Engineer: The target is a bacterial DUF3892 domain-containing protein: MSDHQVTCIRKSNRQSVHERIQAIGGVNADGTRWSLTEADAIEGIESGTWRFWVSANGKSVWVIVSTSAAGNKYLKTQNDGEAPNNLLSLPECP

The starting design is an 89-residue minibinder: DLLSMIEKYAKNPKLMKEMIAEFEARYFGGDFEDMSPESKRQLLKYARFDLKVYKRMLRKLKKSGGDNKKKLRLIKKMIRLIKKVLRRA

Co-folded model of the target and the binder:
């Protein structure tokens, strides 16, 4: 199990009523970039391979897997109650 | 690696204080209490993993000798905090 900071995302620009996360990404300690699709990140979290965290308002929060009312898994942060999705506030990955 | 991060943070009291405060916010904040049971289980799994990692690090540092006073203090503090989280669950 290894820990990785998420510093960027890739969003969907579809016609849906809200944006969706297609991928998350960051920068490794050696300066190289990484990215993972949402599906691969969810698999990594649930298998115990990876843990992802985000720096939000000076605090580090875990990325967790949640389930929508329709039964679909998605990524969110643990402190998402006042901010609907801290992940969506991250800049687009280069 | 984690040992390198402990060395860095143990030498800087401000960074050490910030590390401890971030851990406390993750597990003792009001948002933890309001989480779904599944989300709580995920975070408690993380706490159990961290306990194993810190205990292993403590054993290695005690065996290596040398002046590890500040590193041992930080690791022992983290172990105490993680145990407190697990007792509340």
């Amino acid at each position: 199990m290894s820990d990785h900071q998420v510093t960027c995302i890739r969003k969907s620009n579809r016609q849906s009523v809200h944006e969706r996360i297609q991928a998350i990404g960051g920068v490794n300690a050696d300066g190289t970039r990484w990215s993972l699709t949402e599906a691969d990140a969810i698999e990594g979290i649930e298998s115990g391979t990876w843990r992802f965290w985000v720096s939000a308002n000076g605090k580090s929060v875990w990325v967790i897997v949640s389930t929508s009312a329709a039964g679909n898994k998605y990524l969110k942060t643990q402190n998402d109650g006042e901010a609907p999705n801290n992940l969506l506030s991250l800049p687009e990955c280069p | 690696d984690l040992l390198s991060m402990i060395e860095k943070y143990a030498k800087n009291p401000k960074l050490m204080k910030e590390m401890i405060a971030e851990f406390e916010a993750r597990y003792f904040g009001g948002d933890f209490e309001d989480m779904s049971p599944e989300s709580k289980r995920q975070l408690l799994k993380y706490a159990r993993f961290d306990l194993k990692v810190y205990k292993r690090m403590l054993r290695k540092l005690k065996k290596s000798g040398g002046d590890n006073k500040k590193k041992l203090r930080l690791i022992k503090k983290m172990i105490r905090l993680i145990k407190k989280v697990l007792r509340r669950a």

Where do they meet?

Analyst: Mostly along the target's strands. Binder helix 2 lies against target S60, W62 and Q78, while helix 3 covers target M1, R51, W62 and I64. Every structure and binding effect here is computed rather than measured.

Engineer: Binder Y46 rests on target M1, R51 and W62, with a backbone hydrogen bond to R51, and binder F49 touches M1 and R51 too. What happens to binding with Y46R+F49R?

Analyst: It is predicted to weaken, with no reliable pose. Two arginines probably sit poorly beside positive target R51, where aromatic rings could pack.

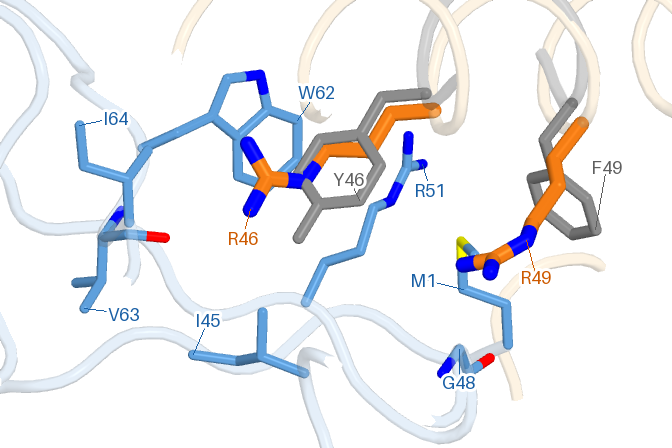
Y46R+F49R is overlaid on the starting pose, with old side chains gray, new ones orange and target residues, including M1, R51 and W62, blue. Dashes in these pictures mark polar contacts in a single prediction; some don't hold up in repeat predictions, and the text doesn't count them.

Engineer: Binder Q42 touches target I64, and binder D50 forms a salt bridge with target R51. Would Q42V+D50Y bind any differently from the working design?

Analyst: Yes, more weakly in the prediction. Its placement is uncertain, but tyrosine cannot supply the charge for that bridge, which may contribute.

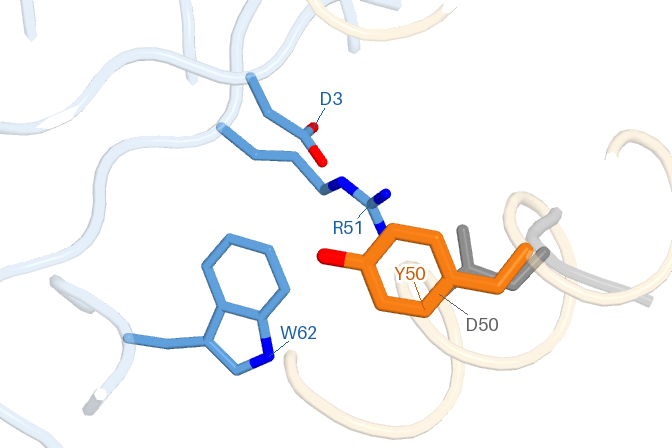
D50Y is overlaid on the starting pose near target D3, R51 and W62.

Engineer: Binder R26 lies against target S60 and W62, its backbone bonding to Q78. With the I64 and R51 contacts at binder 42 and 46 also substituted, is R26T+Q42Y+Y46T a stronger binder?

Analyst: No, it is modelled as weaker, without a clear pose. The threonines may be too short to cover target W62.

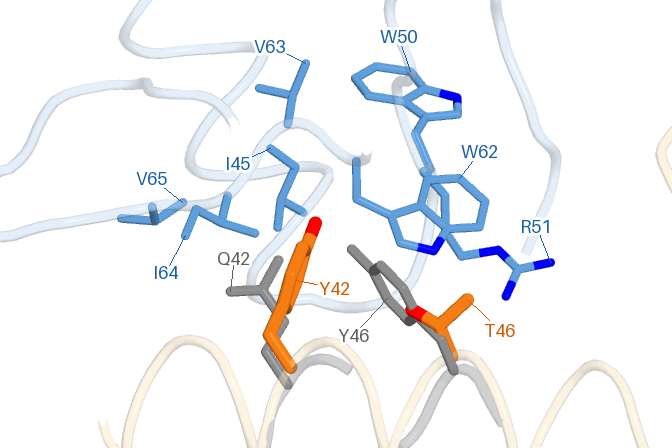
Q42Y+Y46T is overlaid on the starting pose near target R51, W62 and I64.

Engineer: Binder E22 touches target S60, while binder F49 and D50 both meet target R51. What happens with E22K+F49V+D50Q?

Analyst: Predicted binding gets weaker, and the new contacts are unresolved. Losing both a ring and a negative charge beside target R51 is a plausible cause.

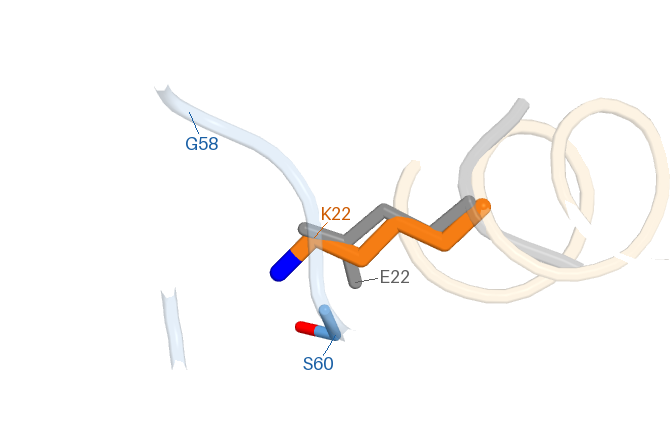
E22K is overlaid on the starting pose near target G58 and S60.

Engineer: Binder R26 and Y46 share target W62. Would R26Q+Y46E change binding?

Analyst: Yes, it is expected to be weaker. No dependable pose emerges, but both substitutions offer less surface to the tryptophan, which may outweigh any attraction between glutamate and target R51.

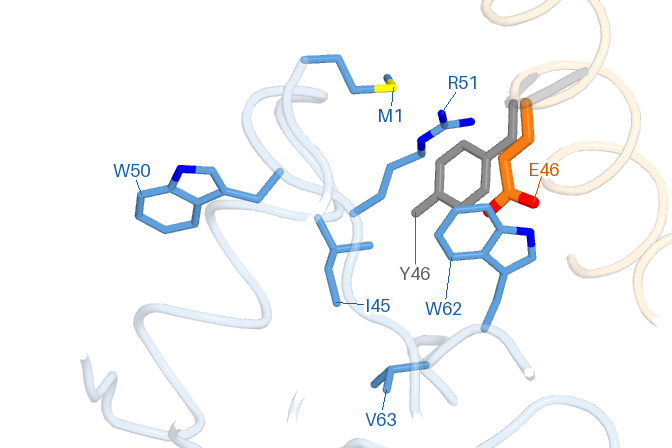
Y46E is overlaid on the starting pose near target M1, R51 and W62.

Engineer: At those same two contacts with target W62, is R26K+Y46D stronger?

Analyst: No, the candidate is predicted to be weaker, with its docking unsettled. Lysine keeps the charge but lacks arginine's flat end, and aspartate has no ring, so packing may suffer.

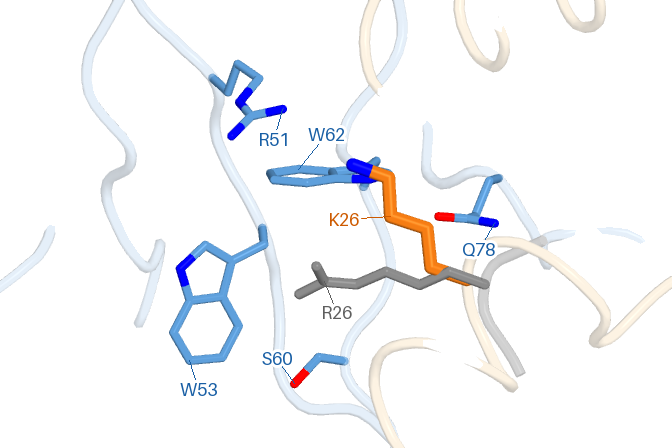
R26K is overlaid on the starting pose near target W53, S60 and W62.

Engineer: Binder K45 only grazes target E46, while binder Q42 and D50 meet target I64 and R51. What happens with Q42L+K45H+D50Q?

Analyst: Computed binding weakens. There is no trustworthy pose, though neutral glutamine would give up the salt bridge, a likely cost.

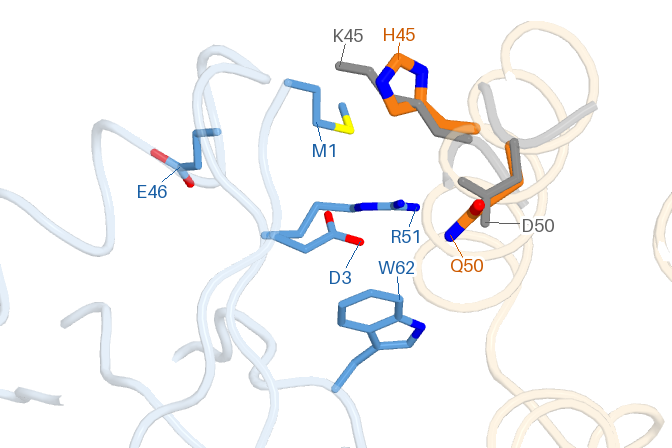
K45H+D50Q is overlaid on the starting pose near target E46 and R51.

Engineer: Would E22Q+F49D+D50E bind differently? It alters the binder's contact with target S60 and two of its contacts with target R51.

Analyst: Yes, more weakly by prediction, and its contacts cannot be assigned. Aspartate removes the ring at binder 49, and the longer acid at 50 may fit the bridge less well.

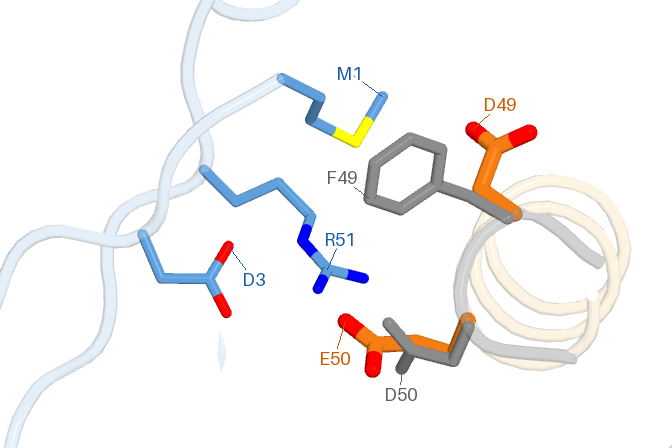
F49D+D50E is overlaid on the starting pose near target M1, D3 and R51.

Engineer: Binder loop residue D31 brushes target N79. With binder R26 and Y46, both on target W62, replaced as well, is R26K+D31H+Y46E stronger?

Analyst: No, it is modelled as weaker and has no convincing placement. Reduced packing on target W62 could again be responsible; the loop's part is unknown.

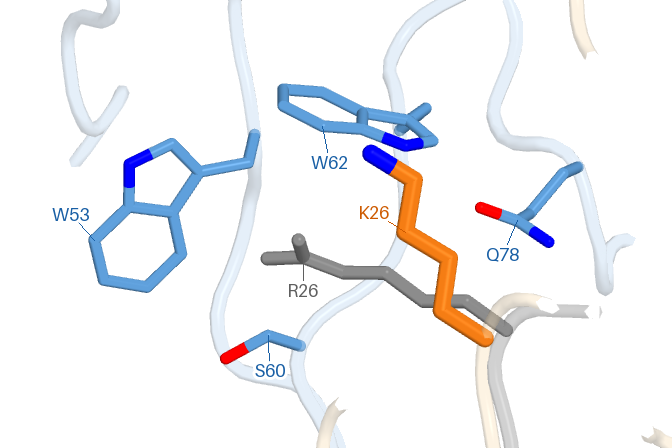
R26K is overlaid on the starting pose near target S60, W62 and Q78.

Engineer: Binder L44 has no lasting target contact, whereas binder R26 meets target S60, W62 and Q78. What happens with R26P+L44Y?

Analyst: Binding is expected to weaken, and the pose is uncertain. Proline removes the long side chain and may also distort helix 2.

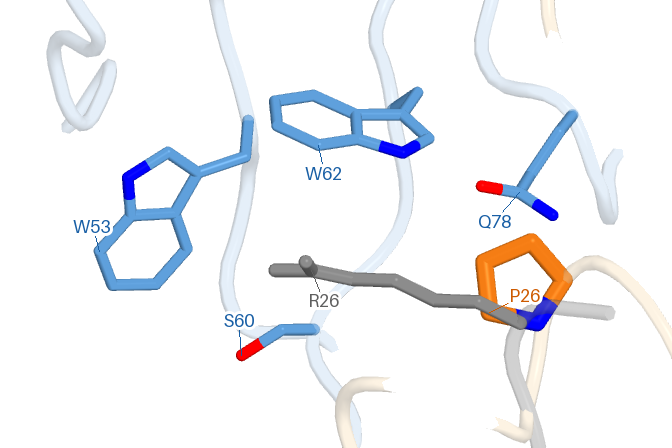
R26P is overlaid on the starting pose near target S60, W62 and Q78.

Engineer: Binder E22 touches target S60, and binder D31 skims target N79. Would E22Y+D31V make a difference?

Analyst: Yes, predicted binding is weaker. Without a reliable pose, contacts do not explain why. The working design is still the starting sequence.

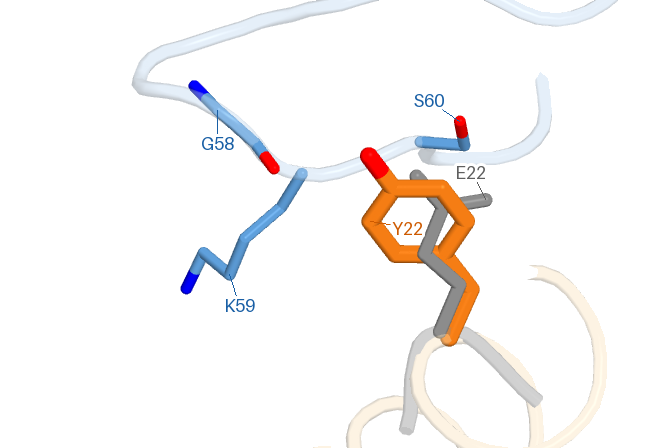
E22Y is overlaid on the starting pose near target G58, K59 and S60.

Engineer: Binder E22 sits on target S60, binder F49 on target M1 and R51, and binder loop residue D34 makes no steady contact. Is E22Q+D34E+F49Y stronger?

Analyst: Yes, it is predicted to be far stronger and becomes the working design. Binder Q22 hydrogen-bonds to the backbone of target G58 and S60 and to the S60 side chain, and rests against K59. Binder Y49 keeps the ring's packing and adds a hydrogen bond to the target M1 backbone. Binder R26 gains a bond to target S60, while binder E34 stays unengaged.

Adding hydrogen bonds while preserving packing probably helps, but no substitution can take sole credit. E22Q also appears in a losing candidate, alongside F49D+D50E.

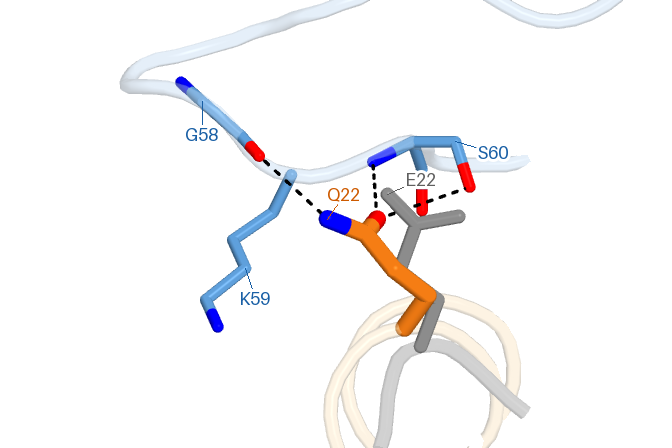
E22Q is shown near target G58, K59 and S60.

Engineer: Binder Q42 now lies against target I64 and V65 and bonds to the V65 backbone. Binder loop residue G29 lightly touches target Q78 and N79. What happens with G29N+Q42M?

Analyst: Modelled binding gets far weaker. Binder M42 keeps only target I64, and binder N29 has no stable contact. Binder D31 gains packing on target N79, but binder L43 and Y49 lose theirs on target Q78 and R51, respectively. Methionine cannot replace the amide's hydrogen bond, and losing glycine may reshape the loop; either could matter.

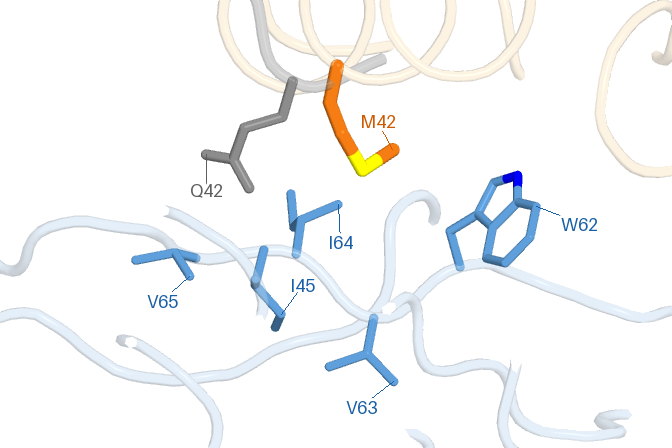
Q42M is shown near target I64 and V65.

Engineer: Binder A25 touches target K59, with a backbone bond to Q78. Binder Y46 rests on target R51 and W62, with a backbone bond to R51. Would A25S+Y46F bind differently?

Analyst: Yes, more strongly in the prediction, so both substitutions join the working design. Binder S25 keeps the bond to target Q78 and adds one to the S60 backbone, though K59 packing goes. Binder F46 retains tyrosine's contacts, suggesting the hydroxyl is dispensable. Binder R26 gains packing on target W53, while binder Q22 trades its hydrogen bonds to target G58 and S60 for packing on S60.

Serine's small hydroxyl may suit the exposed strand backbone, but its effect cannot be separated from phenylalanine's.

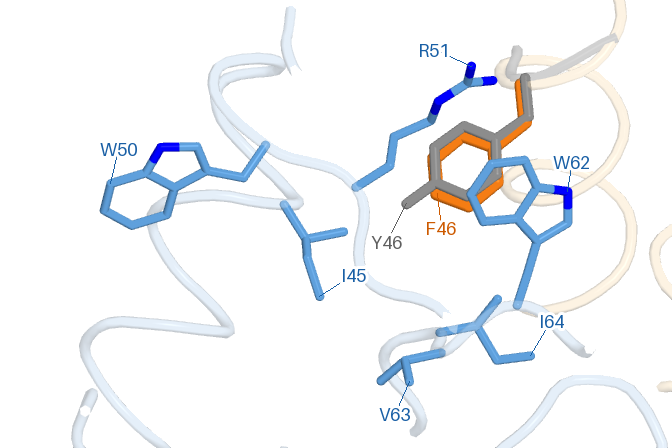
Y46F is shown near target R51 and W62.

Engineer: Binder S25 bonds to target S60 and Q78. Binder R26 does too, and spans target W53, S60, V61 and W62. Binder Q42 holds target I64 and V65. Is S25A+R26M+Q42A stronger?

Analyst: No, it is computed to be far weaker, with no settled pose. All three side chains lose their hydrogen-bonding groups, probably loosening the hold on target S60 and V65.

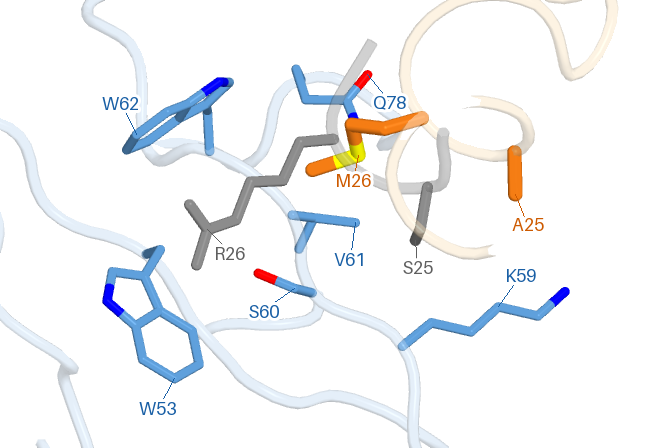
S25A+R26M is overlaid on the working design's pose near target W53, S60 and W62.

Engineer: Binder L43 touches target W62 and Q78, as binder R26 does, and binder D50 pairs with target R51. What happens with R26E+L43E+D50E?

Analyst: Predicted binding gets much weaker. The new contacts are unresolved, but burying two acids against target W62 would likely be costly.

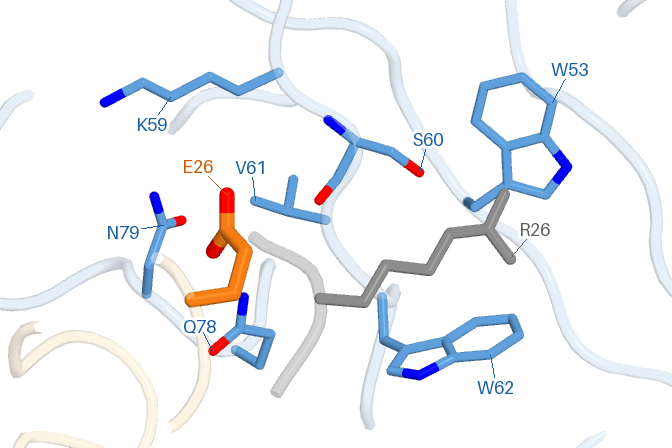
R26E is overlaid on the working design's pose near target W53, W62 and Q78.

Engineer: Would R26W+Q42Y bind differently, given that binder R26 covers the patch around target W62 and binder Q42 meets target I64 and V65?

Analyst: Yes, far more weakly in the model. The pose shifts, and neither new ring finds a steady contact. Binder Q22 loses its packing on target S60, and binder S25 and Y27 lose their hydrogen bonds to target Q78 and W62, respectively. The rings may be too bulky for the original fit.

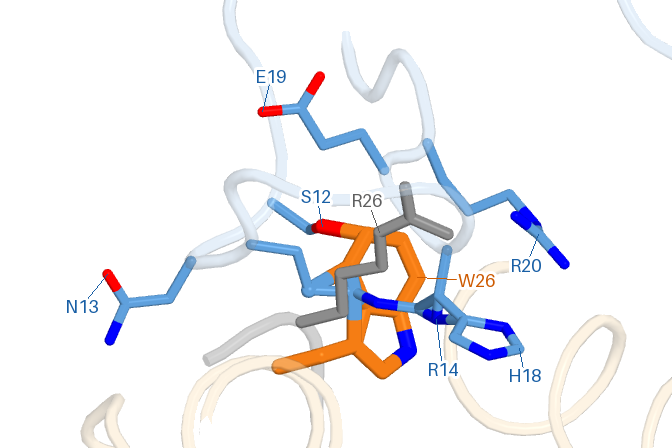
R26W is shown with the old binder laid onto the new pose, near target R14, H18 and E19.

Engineer: Which design comes out best overall?

Analyst: The one carrying E22Q+A25S+D34E+Y46F+F49Y, predicted to bind far better than the start and with a confident interface: DLLSMIEKYAKNPKLMKEMIAQFESRYFGGDFEEMSPESKRQLLKFARYDLKVYKRMLRKLKKSGGDNKKKLRLIKKMIRLIKKVLRRA

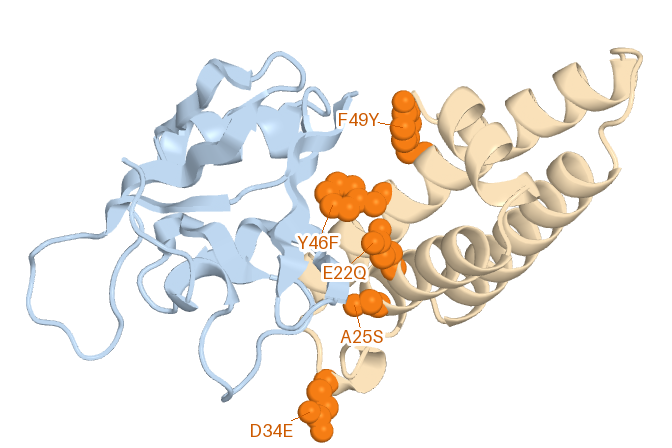
The final complex shows the target in pale blue and the binder in pale orange, with side chains that differ from the start as orange spheres.

Engineer: What does this target want from a binder?

Analyst: The predictions favor packing around target W62 and R51, bordered by hydrogen bonds to the target's backbone. On binder helix 2, that means arginine at 26 across target W53 and S60 to W62, glutamine at 22 and a small hydroxyl at 25 beside target S60, and tyrosine at 27 against target W62.

On binder helix 3, they favor an aromatic ring at 46, tyrosine at 49 reaching target M1, and aspartate at 50 pairing with target R51. Binder Q42 supplies an amide for the target V65 backbone, binder L43 adds nonpolar packing, and binder E38 bonds to target T67.

They disfavor candidates that replace binder R26, Q42 or D50, remove the rings at 46 or 49, or put an acid at 43. Since every candidate combines substitutions, these preferences at single positions remain inferences.